# Shaping a nanobody against the toxin RelE

A tryptophan sits on a strand of the bacterial addiction module toxin RelE, a large aromatic side chain amid mostly charged neighbours. This patch is the target for a ranked series of nanobody variants.

RelE sequence: MKVIRFLGDSLKCLRSFPEGARQDSGYQLDKVQRGEQPDDFKPMPSIGKGVEEIRIWDESGTFRIIYTARLADAVFVLHAFQKKTQATSRKDIDLAKFRYSELMKVFK

Starting nanobody sequence: QLQLVESGGGLVQAGGSMRLSCAASRNVNDAALGWHRQAPGKQRELVAKITRDYTRYADSVKGRFTISRDNTKNTVYLQMNSLKVEDTAVYYCAARFYETDEVYWGQGTQVTVSS

Folding the sequences together gives this model.
Amino acid sequence: MKVIRFLGDSLKCLRSFPEGARQDSGYQLDKVQRGEQPDDFKPMPSIGKGVEEIRIWDESGTFRIIYTARLADAVFVLHAFQKKTQATSRKDIDLAKFRYSELMKVFK
Amino acid sequence: QLQLVESGGGLVQAGGSMRLSCAASRNVNDAALGWHRQAPGKQRELVAKITRDYTRYADSVKGRFTISRDNTKNTVYLQMNSLKVEDTAVYYCAARFYETDEVYWGQGTQVTVSS
Repeated sequence: MKVIRFLGDSLKCLRSFPEGARQDSGYQLDKVQRGEQPDDFKPMPSIGKGVEEIRIWDESGTFRIIYTARLADAVFVLHAFQKKTQATSRKDIDLAKFRYSELMKVFK
Repeated sequence: QLQLVESGGGLVQAGGSMRLSCAASRNVNDAALGWHRQAPGKQRELVAKITRDYTRYADSVKGRFTISRDNTKNTVYLQMNSLKVEDTAVYYCAARFYETDEVYWGQGTQVTVSS
């Protein structure tokens, strides 16, 4: 079972989700820690190899968790946010890219 | 396009039971399914949601309502037990497709709980 690491303010962002979205997120991240895939996810190769986005549907809106579990024996949460439009914003993508690049310095 | 058709609503006495069904016009295996409700003068609220192997319920219905799905029939169900007058609402079936993030709604079915 993999440990989980929250990069930057990603834990604070996740904890700011409405309770329903937070509960759903916790369930999906627990699956990833056990080596299973989330129910609803999308590969994000533009951010980095092995990076994926968990997609959460809640009554208050839609939420995303960008993570990787392909480095070491851990799950690294790069970013967590509420989606404001149909497409993930460039700002959220760029933040996840930055955190991924910082993470990769540790493994190089 | 996707059509969602609810059935099973109607009048029921408080304490009674009712089962709602929602049939989808095409395959919904790659969708999260749910039931929402809207009482007069109130906002639409989530009642229950079901994904591949995860369910979530509104606090007000936990222990009384059960959501289930039959993917071979492209149908989602809501079993409602121990009904209360406050459960009176129009109940809507919803589907959100994972890949496209598209959301579809049914036309709704009236549930009326009398004391």

All structures here are computed, and every effect on binding is a prediction that no experiment has checked. Mutations are always in the nanobody, called the binder, and residues are numbered sequentially along each chain, not by an antibody scheme.

## 1. Positions 33 and 54

The starting design has no reliable placement on RelE, so its contacts are unknown. What happens with glycine in place of Leu33 in CDR1 and asparagine in place of Tyr54 in CDR2?

Computed binding goes down, and the start remains the best design so far. This variant cannot be placed reliably either, so no contacts explain the decline, and neither mutation can be singled out.

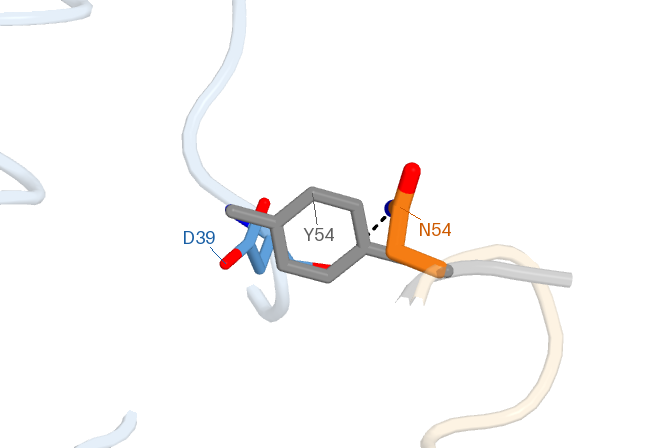
Asparagine (orange) in place of Tyr54 (gray) is shown with target Asp39 (blue), the old binder laid onto the new pose. In every panel, a dashed line is a polar contact in that particular model; the description keeps to bonds found in a majority of the models.

## 2. Positions 52 and 103

Again with no known contacts to go on, what comes of glycine in place of Arg52 in CDR2 and threonine in place of Val103 in CDR3?

The predicted effect is positive, and both mutations are carried forward. The binder now takes a definite position, with Gly52 grazing target Asp39 and Thr103 just reaching target Trp57. Shedding a long side chain or adding a hydroxyl may help it settle, but such light contacts do not reveal which matters.

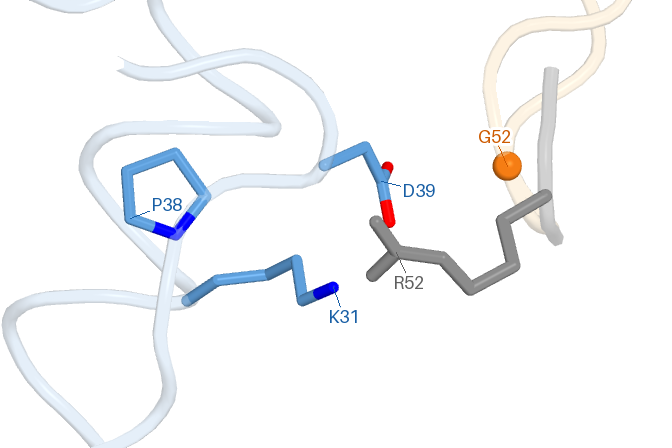
Glycine in place of Arg52 is shown with target Lys31, Pro38 and Asp39.

## 3. Position 32

Binder Ala32 in CDR1 rests against target Trp57. How does the design fare with leucine in place of Ala32?

Computed binding falls sharply, and the mutation is dropped. The binder no longer has a dependable position on RelE. Although leucine often pairs well with tryptophan, a branched, purely hydrocarbon side chain seems ill suited to this spot.

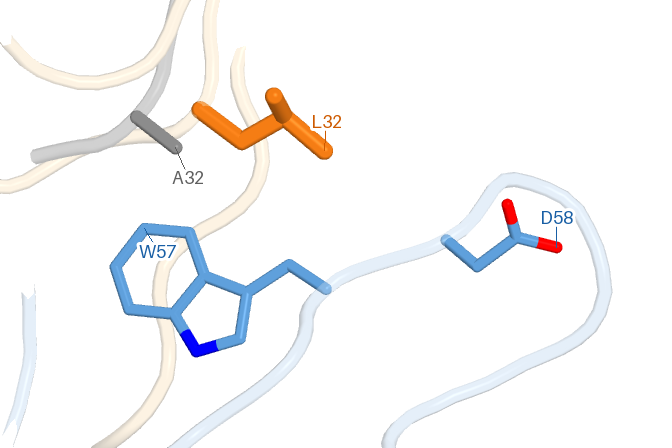
Leucine in place of Ala32 is shown with target Trp57 and Asp58.

## 4. Position 94

Binder Ala94, at the beginning of CDR3, also lies against target Trp57. What does leucine in place of Ala94 do?

It is predicted to be tolerated, with essentially no change, so the best design so far keeps alanine. Leucine contacts the same tryptophan. There appears to be room for a larger aliphatic group, but no evident reward for it.

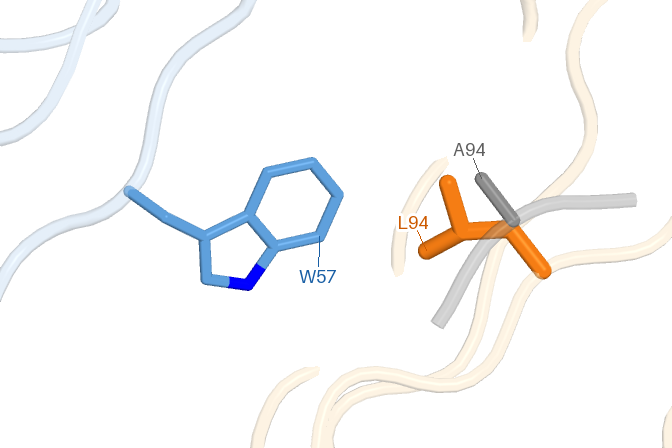
Leucine in place of Ala94 is shown with target Trp57.

## 5. Position 54

Binder Tyr54 leans on Asp24 and Tyr27 of a target helix and hydrogen-bonds to that aspartate. What follows from phenylalanine in place of Tyr54?

The predicted effect is strongly negative, so tyrosine stays. The variant's contacts are too uncertain to read. Because phenylalanine keeps the ring and lacks only the hydroxyl, the bond to target Asp24 is probably an important anchor.

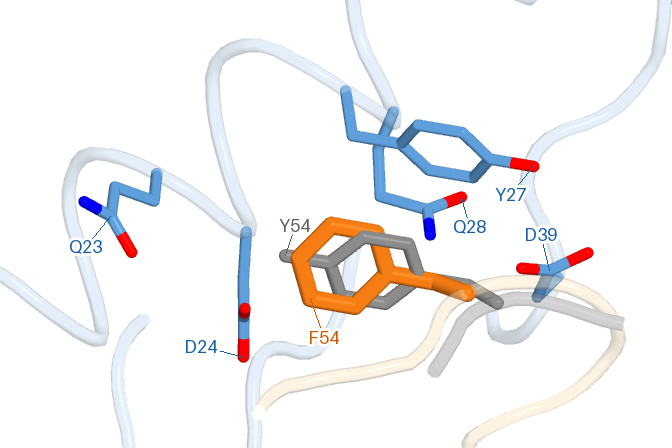
Phenylalanine in place of Tyr54 is shown with target residues including Asp24 and Tyr27.

## 6. Position 51

Binder Thr51 in CDR2 sits against Asp39 in a target loop. How does histidine in place of Thr51 affect the design?

This mutation is predicted to be severely damaging and is left behind. No clear arrangement of the complex emerges. An imidazole ring may be the wrong size or shape for a space that compact threonine fills.

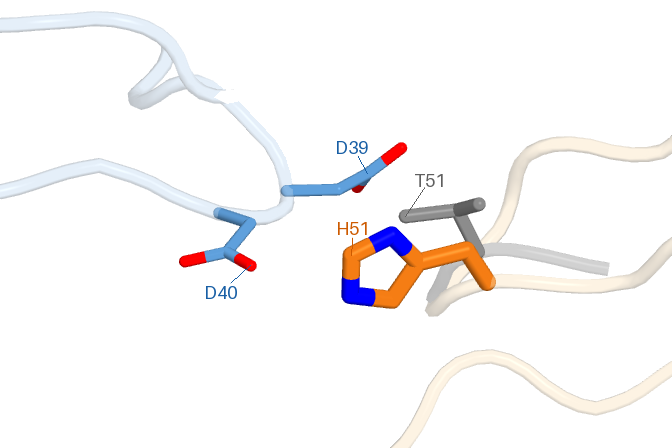
Histidine in place of Thr51 is shown with target Asp39 and Asp40.

## 7. Position 94

Back where the binder's alanine meets target Trp57, what is the effect of phenylalanine in place of Ala94?

Computed binding goes down steeply, and alanine is retained. The binder's placement becomes uncertain. Since leucine is tolerated here, the likely limit is shape and bulk: a flexible aliphatic chain can adjust where a broad, rigid ring cannot.

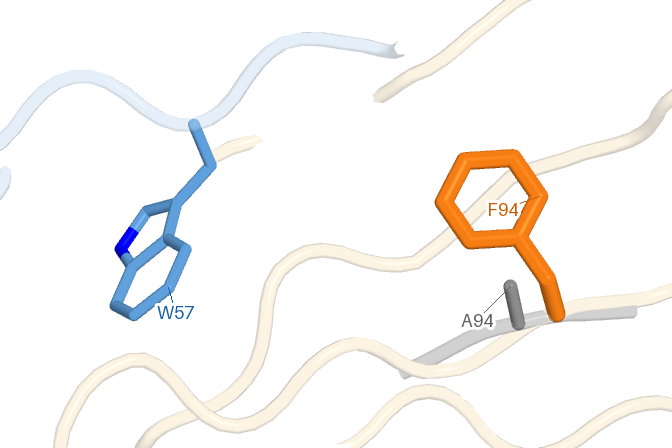
Phenylalanine in place of Ala94 is shown with target Trp57.

## 8. Position 98

Binder Tyr98 in CDR3 presses against target Asp40 and makes a backbone hydrogen bond to target Arg55. What about aspartate in place of Tyr98?

The predicted effect is large and negative, so tyrosine remains. The model offers no trustworthy contacts for this variant. Aspartate could in principle keep a backbone bond, which suggests that the trouble is the missing ring, a negative charge beside target Asp40, or both.

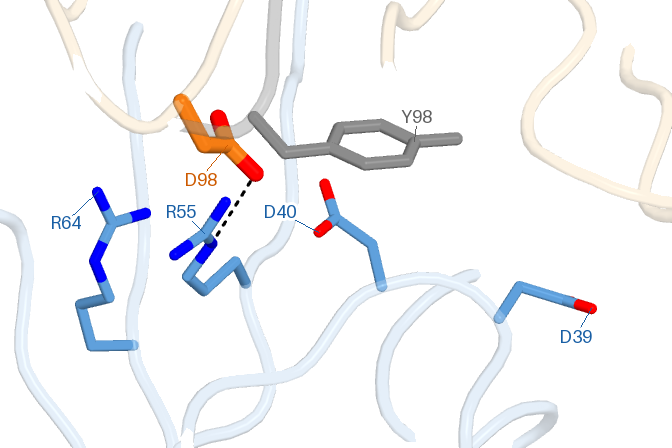
Aspartate in place of Tyr98 is shown with target Asp39, Asp40, Arg55 and Arg64.

## 9. Position 49

Binder Lys49 in CDR2 forms a salt bridge with target Asp24 and a hydrogen bond to the backbone of target Trp57. Where does glycine in place of Lys49 lead?

Computed binding drops a long way, and lysine is kept. The variant finds no settled position. Glycine has no side chain to reach either partner, so the mutation probably removes a link to both the helix and the strand of RelE.

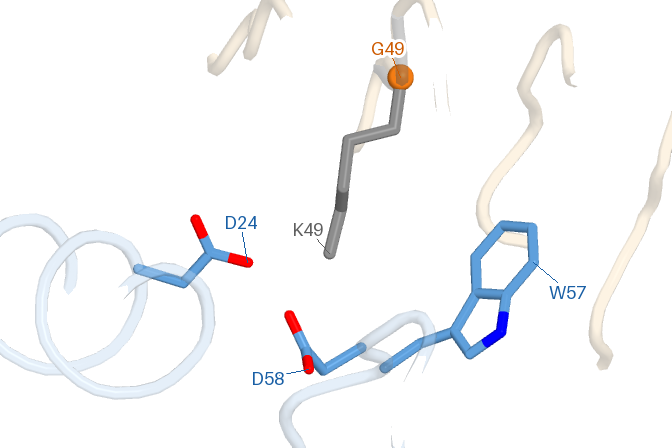
Glycine in place of Lys49 is shown with target Asp24, Trp57 and Asp58, the variant laid onto the earlier design's pose.

## 10. Position 51

Returning to the binder's contact with target Asp39, how does asparagine in place of Thr51 compare with the best design so far?

It is predicted to be damaging, though less so than histidine, and threonine stays. The complex is again poorly defined. Both replacements are polar, so polarity alone seems insufficient, and threonine's short, branched shape may be what suits this loop.

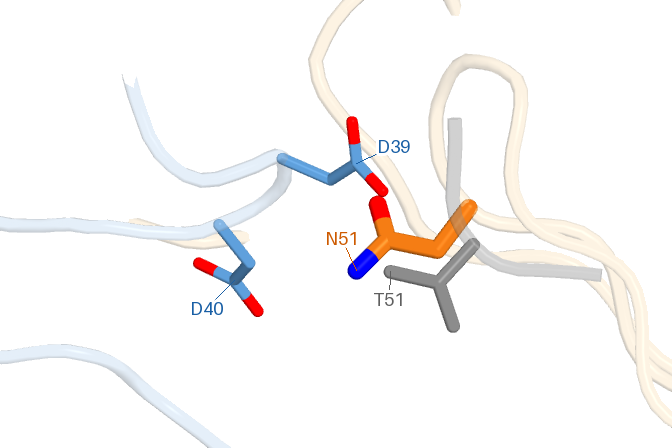
Asparagine in place of Thr51 is shown with target Asp39 and Asp40.

## 11. Positions 54 and 98

Binder Tyr54 contacts target Asp24 and Tyr27, while binder Tyr98 contacts target Asp40 and Arg55. What results from alanine in place of Tyr54 together with aspartate in place of Tyr98?

The pair is predicted to be very damaging, and neither mutation is kept. No credible interface remains to inspect. The aspartate causes a large predicted loss by itself, so the cost of the alanine cannot be separated out.

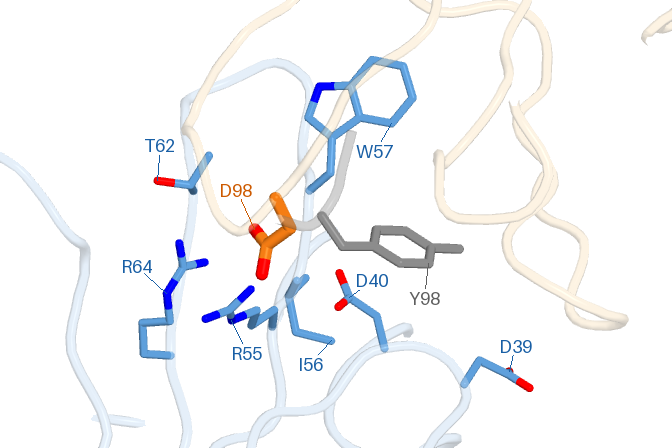
Aspartate in place of Tyr98 is shown with target residues including Asp40 and Arg55, the variant laid onto the earlier design's pose.

## 12. Positions 94 and 96

Binder Ala94 and Arg96 in CDR3 both touch target Trp57. What happens with tryptophan in place of Ala94 and isoleucine in place of Arg96?

Computed binding goes far down, and both mutations are discarded. Where the binder sits is now unclear. Crowding at position 94 would agree with the phenylalanine result, although losing the arginine may also contribute.

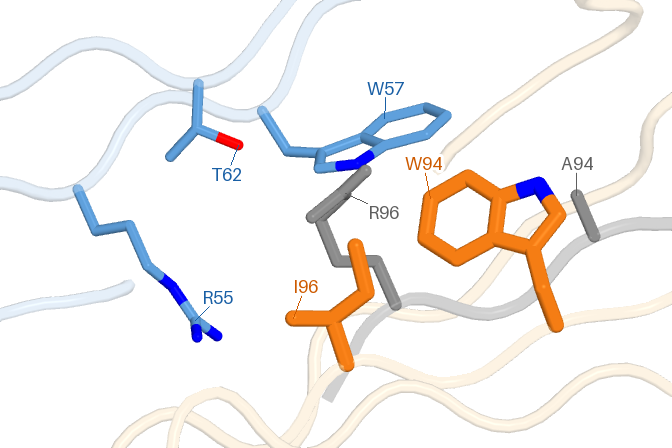
Tryptophan in place of Ala94 and isoleucine in place of Arg96 are shown with target Arg55, Trp57 and Thr62.

## 13. Position 32

In CDR1, the binder still presents an alanine to target Trp57. How does valine in place of Ala32 turn out?

The predicted effect is heavily negative, leaving the best design so far unchanged. The variant lacks a well-defined placement. Valine is smaller than leucine yet fares similarly, which suggests that branched hydrocarbon groups are a poor match here.

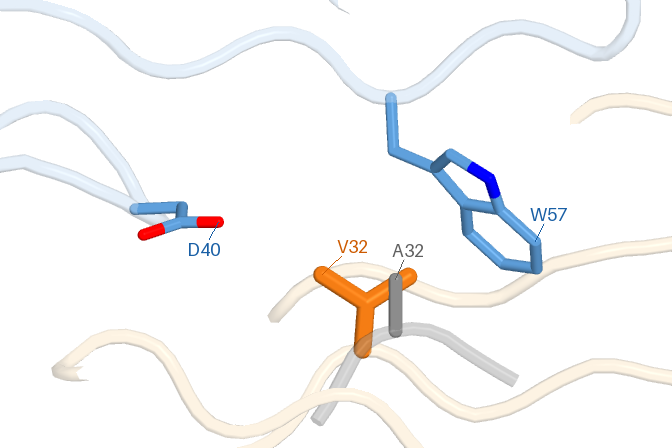
Valine in place of Ala32 is shown with target Asp40 and Trp57.

## 14. Positions 52 and 98

Binder Gly52 brushes target Asp39, and binder Tyr98 meets target Asp40 and Arg55. What comes of restoring arginine in place of Gly52 while putting aspartate in place of Tyr98?

Computed binding declines greatly, so glycine and tyrosine both stay. The model cannot position this variant with any assurance. The aspartate could account for the result alone, leaving the arginine's role unresolved.

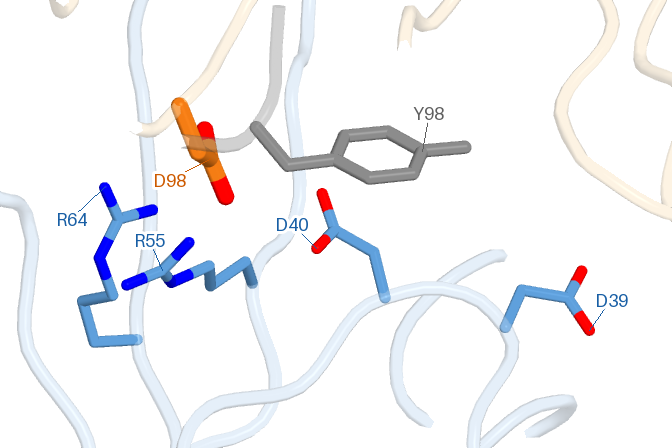
Aspartate in place of Tyr98 is shown with target Asp39, Asp40, Arg55 and Arg64.

## 15. Position 99

Binder Glu99 in CDR3 makes only glancing contact with target Arg55. What does glycine in place of Glu99 bring?

Computed binding goes up substantially, and this becomes the best design so far. Gly99 makes a backbone hydrogen bond to target Asp40. The backbone bond to target Arg55 passes from binder Tyr98 to binder Thr100, and binder Asp101 gains a salt bridge with that arginine. Glycine allows backbone angles that other residues disfavor, so it probably lets the loop rearrange and bring its neighbours into play.

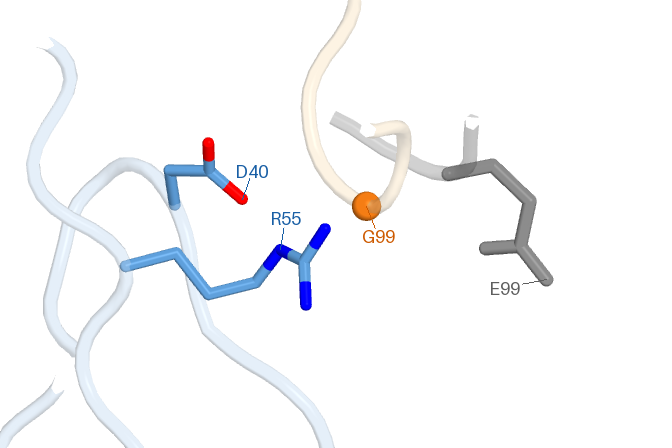
Glycine in place of Glu99 is shown with target Asp40 and Arg55.

## 16. Position 32

With Gly99 carried forward, binder Ala32 still rests on target Trp57. What is the effect of asparagine in place of Ala32?

The mutation is predicted to be highly advantageous and is kept. Asn32 maintains the tryptophan contact and adds a hydrogen bond to target Asp40. Its amide offers a donor that leucine and valine lack, which likely explains the contrast, although those two appear only in designs without Gly99.

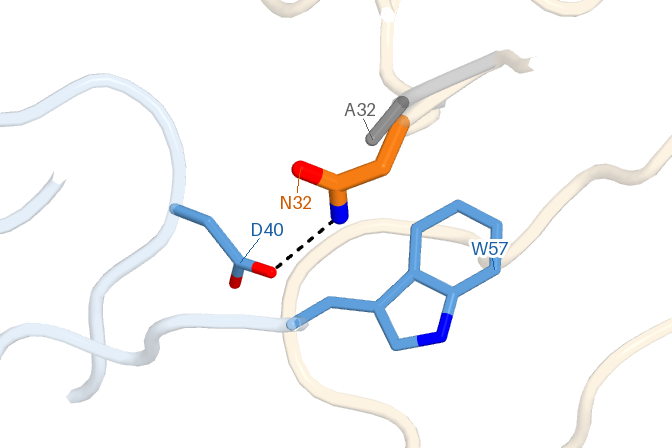
Asparagine in place of Ala32 is shown with target Asp40 and Trp57.

## What the predictions favor against RelE

Design 16 is the best overall, with a well-defined modelled interface and computed binding far above that of the start. It carries asparagine in place of Ala32, glycine in place of Arg52, glycine in place of Glu99 and threonine in place of Val103.

Final sequence: QLQLVESGGGLVQAGGSMRLSCAASRNVNDANLGWHRQAPGKQRELVAKITGDYTRYADSVKGRFTISRDNTKNTVYLQMNSLKVEDTAVYYCAARFYGTDETYWGQGTQVTVSS

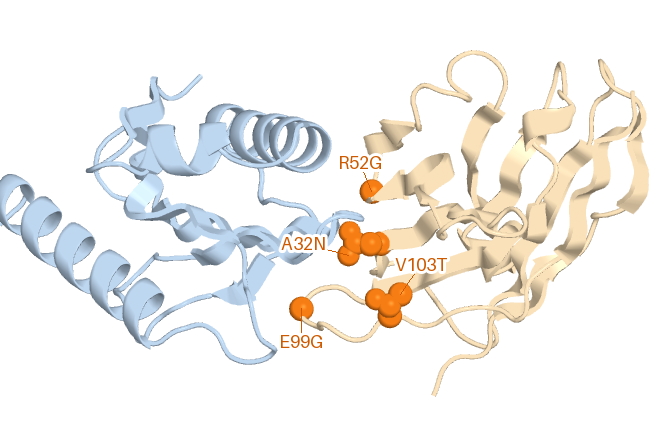
The final complex shows RelE in pale blue and the binder in pale orange, with side chains that differ from the start as orange spheres.

The predictions favor surrounding target Trp57 without crowding it, using binder Asn32, Ala94, Arg96 and Thr103. Position 32 does best with an amide that also reaches target Asp40, while position 94 accepts alanine or leucine.

They also favor hydrogen-bond donors and positive charges facing the target's acidic residues. Binder Lys49 and the hydroxyl of binder Tyr54 engage target Asp24, while compact Thr51 and aromatic Tyr98 on the binder cover the target loop bearing Asp39 and Asp40. Glycine at binder position 99 appears to help align CDR3, whose Asp101 forms salt bridges with target Arg55, Arg64 and Lys83. Binder Arg56 pairs with target Asp24 and Asp58, and binder Leu46 meets target Glu59, though no mutation tests these two positions.

In the binder, the predictions argue against leucine or valine at 32, aromatic bulk at 94, histidine or asparagine at 51, aspartate at 98, and removing either the Lys49 side chain or the Tyr54 hydroxyl.